Editing a nanobody against a bacterial YbjN domain-containing protein

The target, a bacterial YbjN domain-containing protein: MLTFQRRVLIIVMNRFSRGESLMRGGKTLLGLFEDFLREQNWEWERVEGHNALRFAFKGDNGSWLCFVAAREEENQIVFYSVLEENVPEHKRIAMAELLTRANYGLVFGNFEMDFEDGELRFKTSLDGGDGEISPESIKPLLFGNILVMDKYLPGVHSLLHTDIAPKDALKLVETDENNEY

The starting binder, a nanobody of 124 residues: QVQLVESGGGLVQAGGSLRLSCAASRRASDINVMAWFRQAPGKEREFVAKIKTLTGRTTYGDSVKGRFTISRDNAEYLVYLQMDSLKPEDTAVYYCAAAKRDPSVSRVSDYDYWGQGTQVTVSS

The site combines a hydrophobic patch, including target V47, F67, A69 and Y80, with an acidic cluster of D114, E116, D117 and E119. The target also presents H50 on a loop and the basic R71 and R121 on strands. Numbering runs sequentially along each chain, with no antibody scheme.

Nothing here is measured in a laboratory: every structure and outcome is a computed prediction. Edits are always to the binder, and each variant is compared with the reference, the best design so far, which is initially the starting nanobody.

1. Incorporating S104→R/V105→L is predicted to leave affinity about the same. Both positions lie in CDR3, near target E116. Arginine might be expected to pair with that acid, but it only grazes it, as serine does, and leucine makes less contact with it than valine. With no new salt bridge, the added charge appears to buy little. The reference stays.

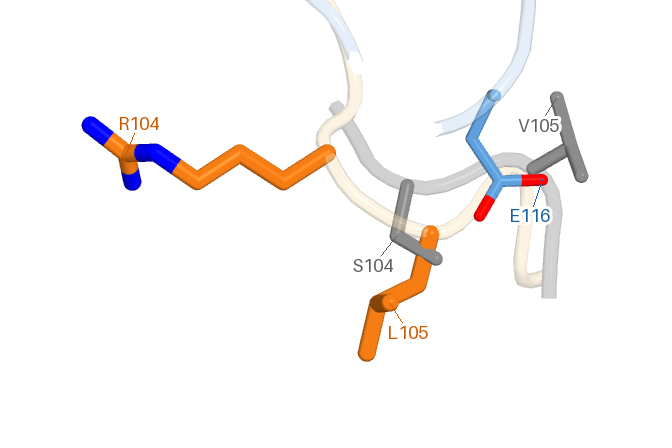
S104→R/V105→L beside target E116, with old side chains in gray, new ones in orange and target residues in blue. Each close-up shows one of several predicted models, with close polar atoms joined by dashes; the text counts only contacts that most of the models share.

2. Next comes L54→R/R57→S, and this binder is predicted to bind far more weakly than the reference. In CDR2, L54 rests against target V47, H50, F67 and Y80. Binder R57 forms a salt bridge with target E119 and hydrogen bonds to N86 and the backbone of L83 and E84. The variant cannot be placed reliably on the target. Putting a charge on a hydrophobic patch while removing a polar network is a plausible cause.

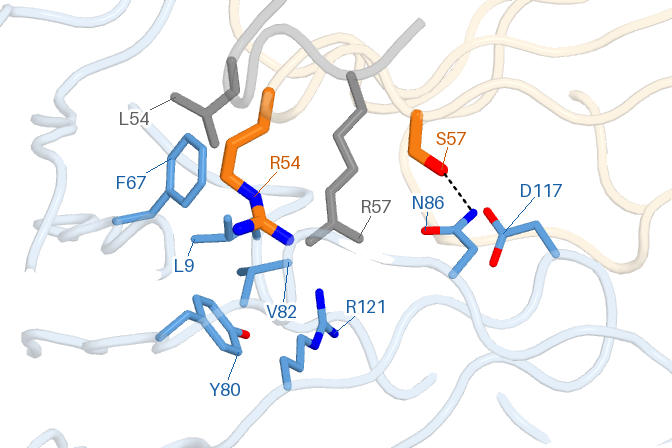
L54→R/R57→S with target residues including F67, Y80, N86 and R121.

3. The sequence containing T53→S/R57→F is modelled as binding more loosely. Binder T53, also in CDR2, has a backbone hydrogen bond with target H50, which serine could in principle keep. Phenylalanine, however, offers neither the charge nor the hydrogen bond donors of R57. That may explain the loss, though there is no dependable structure to check.

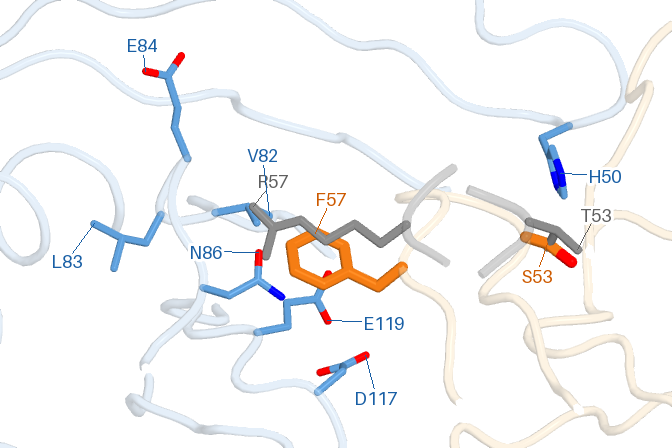
T53→S/R57→F with target H50, L83, E84, N86 and E119.

4. With D30→Y/I31→V/L54→F/D102→P, the binder is expected to engage the target far less readily. In the reference, CDR1 residues D30 and I31 only brush target R71 and H50, respectively, while D102 in CDR3 sits near the like charges of target D114 and E119. The new contacts are unknown because the binding mode is uncertain. Phenylalanine may fit poorly in the space of L54, or proline may distort CDR3.

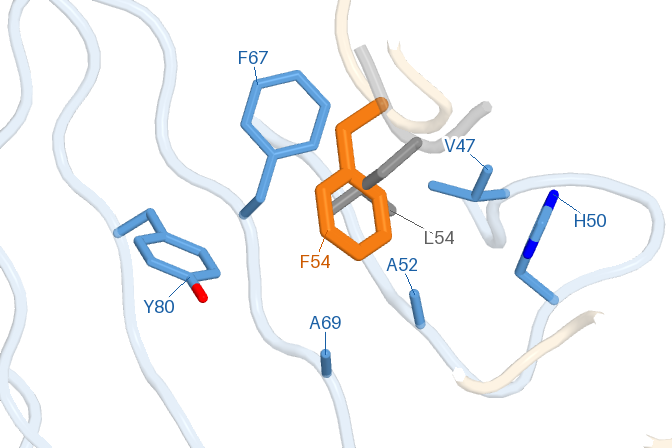
L54→F among target V47, H50, F67 and Y80.

5. When it comes to D30→N/K52→D, predicted binding gets much worse. Binder D30 has little contact to lose, but K52 in CDR2 forms salt bridges with target D114, D117 and E119. Aspartate would put a negative charge among those acids. Repulsion is the natural inference, although no trustworthy complex emerges.

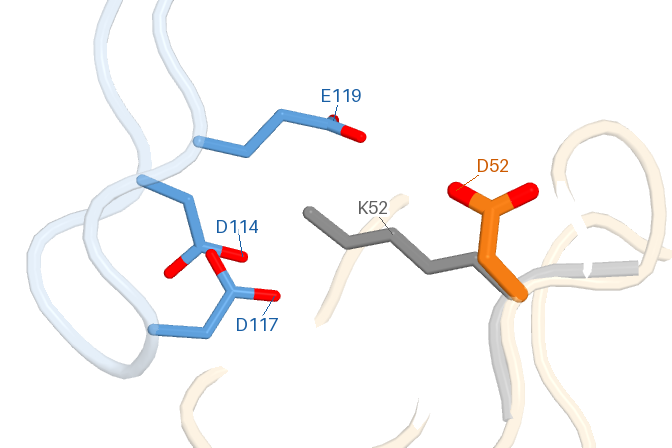
K52→D laid onto the reference pose, with target D114, D117 and E119.

6. Incorporating K52→F/R57→K/S104→A/V105→T is predicted to reduce affinity sharply. Phenylalanine cannot replace the salt bridges of K52, and lysine has less hydrogen-bonding capacity than R57. The CDR3 edits alter residues beside target E116. The variant's placement is unresolved, but losing a positive charge at the acidic cluster probably contributes.

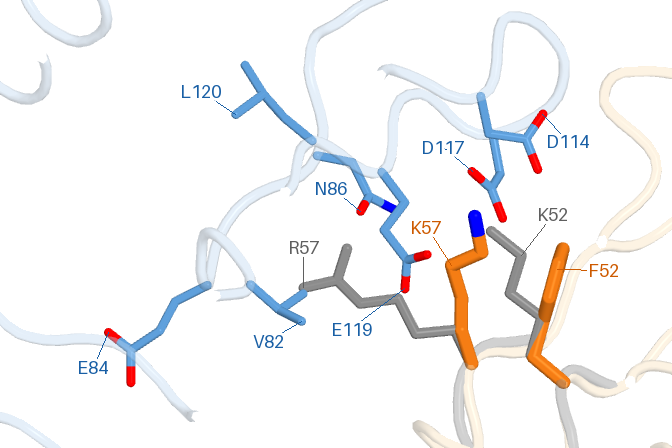
K52→F/R57→K laid onto the reference pose, with target N86, D114, D117 and E119.

7. The binder with L54→V/S104→Y is computed to bind far more weakly than the reference. Valine is hydrophobic but shorter than leucine, so it may fail to reach across target V47, F67 and Y80. Alternatively, tyrosine may be too bulky where S104 skims target E116. Without a reliable model of the complex, both readings remain open.

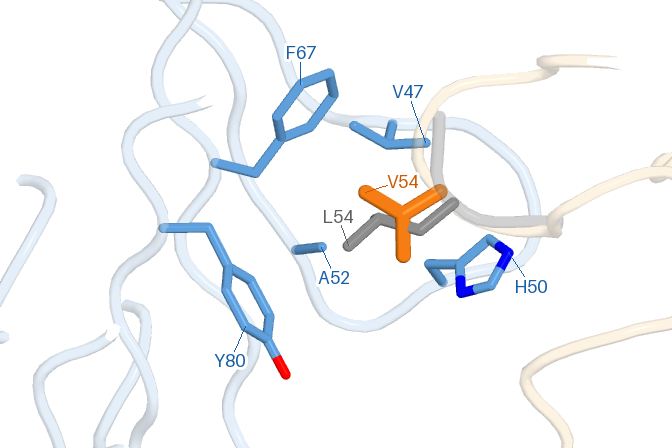
L54→V laid onto the reference pose, with target V47, H50, F67 and Y80.

8. The sequence containing I31→T/L54→S is predicted to bind much more loosely. Again no clear binding mode emerges. Binder I31 has only glancing contact with target H50, so the likelier cause is the small, polar serine, which cannot cover the hydrophobic patch as L54 does.

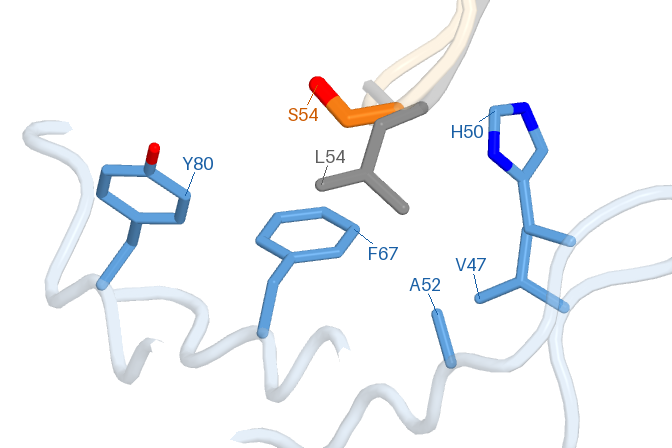
L54→S laid onto the reference pose, with target V47, H50, F67 and Y80.

9. With R57→V/D102→V, the binder is expected to bind about as before. V57 gives up arginine's polar network but lies against target D117 and E119. V102 removes a negative charge near target D114 and E119, and target E116 gains a salt bridge from binder K50 and hydrogen bonds from S106. Gains may offset losses, so R57 is replaceable in at least this setting. The starting design remains the reference.

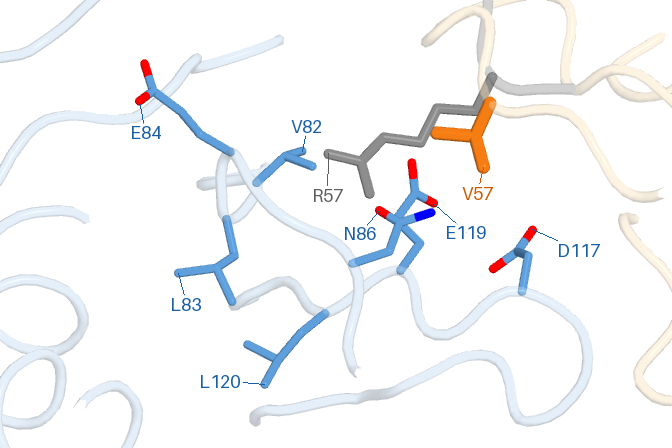
R57→V with target L83, E84, N86, D117 and E119.

10. As for P103→S/V105→L, predicted binding gets better. In CDR3, P103 has no lasting contact, whereas serine lightly meets target D114. L105 again only grazes target E116, which now accepts a hydrogen bond from binder S106. Since V105→L brings no gain alongside S104→R in variant 1, removing proline may be what helps, perhaps by letting the loop settle differently. Both edits pass into the new reference.

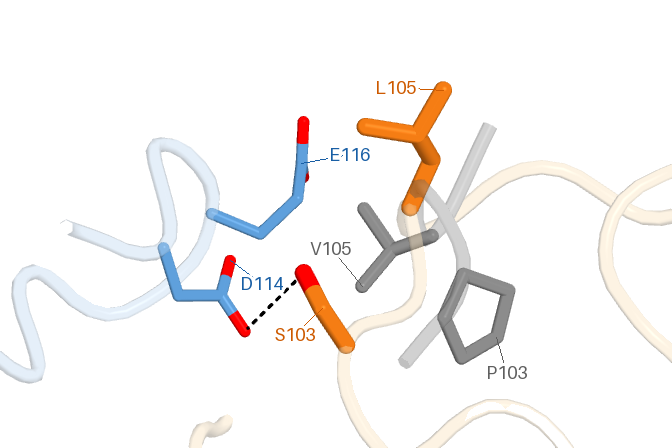
P103→S/V105→L beside target D114 and E116.

11. Incorporating N32→Q/L54→R/T55→Y/L105→G is predicted to reduce affinity. The binder shifts on the target. R54 contacts target A69 and Y80 but lies near the positive R71 and R121. Y55 keeps threonine's contacts with target F67 and E119 and adds Y80 and R121. Q32 loses a faint contact with target H50, and position 105 stays marginal. Charge repulsion, together with the lost salt bridge from binder K52 to target D117, may outweigh the additions. The reference is unchanged.

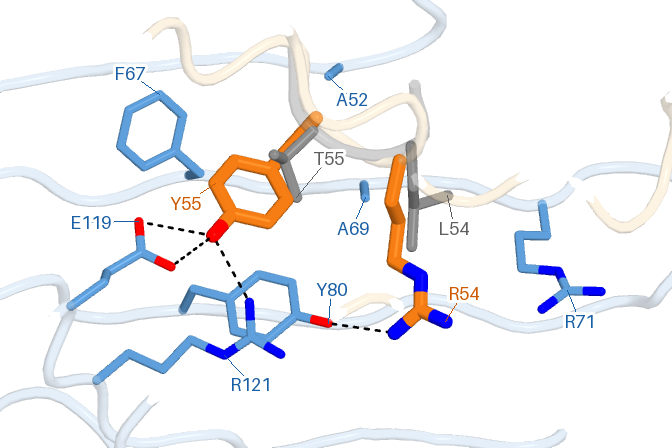
L54→R/T55→Y with the reference laid onto the new pose, showing target F67, R71, Y80, E119 and R121.

12. Next is I31→V/N32→Y, and this binder is computed to bind about as strongly as the reference. In CDR1, tyrosine settles against target H50, which asparagine only brushes, while V31 stays as peripheral as isoleucine. Binder S29 gains a backbone hydrogen bond with target H50, and R57 loses its packing against target N86. The contacts do not clearly explain the lack of gain, and the variant is set aside.

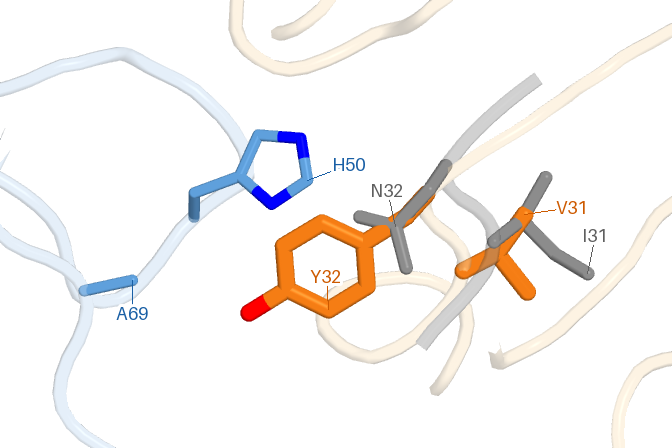
I31→V/N32→Y beside target H50 and A69.

13. The sequence containing I31→V/T53→I/T55→S/Y111→F is predicted to bind more tightly. I53 trades a hydrogen bond with target H50 for packing against it, while V31 now makes a backbone hydrogen bond with that histidine. S55 keeps the hydrogen bond to target E119 but leaves F67, and position 111 in CDR3 has no stable contact either way. A better fit around target H50 is a reasonable explanation, though no edit is isolated. This variant becomes the reference.

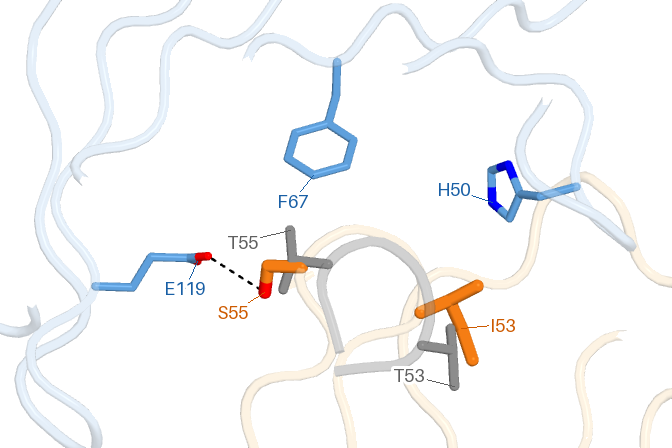
T53→I/T55→S with target H50, F67 and E119.

14. With K52→R/I53→F/R57→K/S106→D, the binder is expected to engage the target far less readily. The swaps at 52 and 57 preserve charge but change the shape of the groups facing the target's acids. Phenylalanine may crowd target H50, and position 106, which has no persistent contact in this reference, adds a negative charge to a binder facing an acidic site. No convincing complex is available to separate these possibilities, and the edits are dropped.

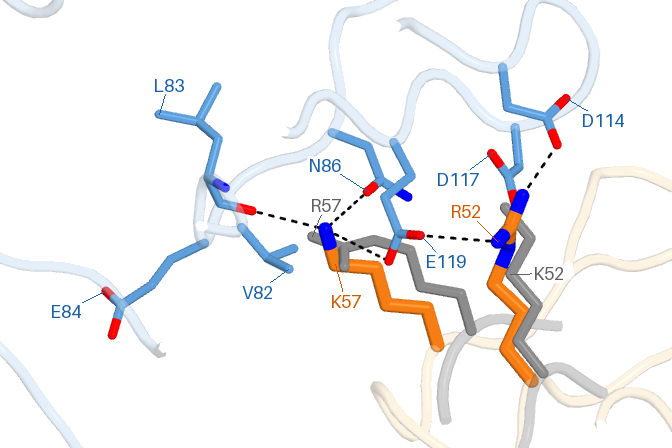
K52→R/R57→K with target N86, D114, D117 and E119.

15. When it comes to N32→Y/R101→E, predicted binding improves. Y32 replaces asparagine's hydrogen bond to target H50 with packing against both H50 and A69. In CDR3, R101 has no regular partner, whereas glutamate just reaches target R71, and binder D102 gains a backbone hydrogen bond with target R121. Because N32→Y brings no gain in variant 12, the benefit may come from the charge reversal or from tyrosine's altered surroundings. Both edits are kept.

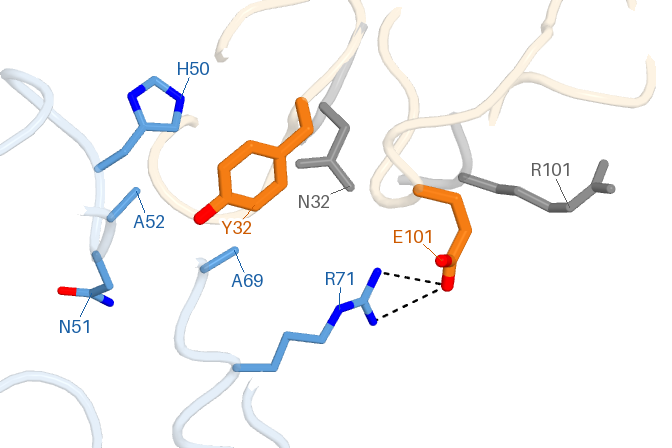
N32→Y/R101→E with target H50, A69 and R71.

Variant 15 is the best design overall, with a confidently modelled interface and far better predicted binding than the start. It carries I31→V/N32→Y/T53→I/T55→S/R101→E/P103→S/V105→L/Y111→F.

Its sequence: QVQLVESGGGLVQAGGSLRLSCAASRRASDVYVMAWFRQAPGKEREFVAKIKILSGRTTYGDSVKGRFTISRDNAEYLVYLQMDSLKPEDTAVYYCAAAKEDSSLSRVSDFDYWGQGTQVTVSS

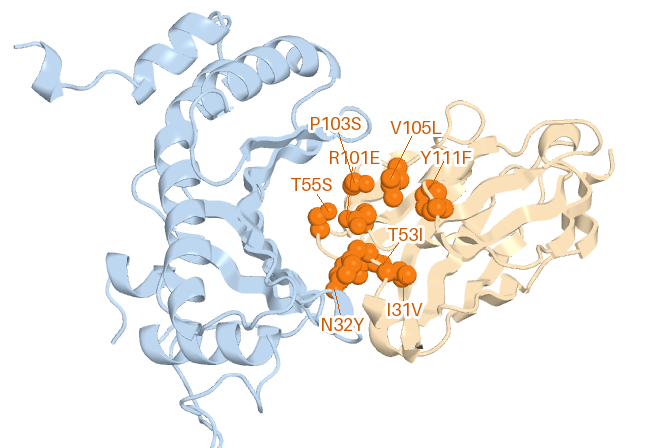
The final complex, with the target in pale blue, the binder in pale orange and side chains that differ from the start as orange spheres.

Against this target, the predictions favor an interface carried by the binder's CDR2: lysine at 52 for target D114, D117 and E119, and leucine at 54 for target F67 and Y80. Every variant that replaces either fares worse, though always with other edits present. Arginine at 57 links target E119 to the loop from L83 to N86, yet valine is tolerated there alongside D102→V. A small hydroxyl side chain at 55 suffices to reach target E119.

Around this core, the favored designs surround target H50 with a backbone hydrogen bond at binder position 31, an aromatic ring at 32 and an aliphatic side chain at 53. In CDR3, the predictions lean toward serine over proline at 103 and glutamate over arginine at 101, near target R71, each as part of a combination. They argue against an acidic or aromatic residue at 52, against making 54 shorter, bulkier, polar or charged, and against assuming that lysine and arginine are interchangeable.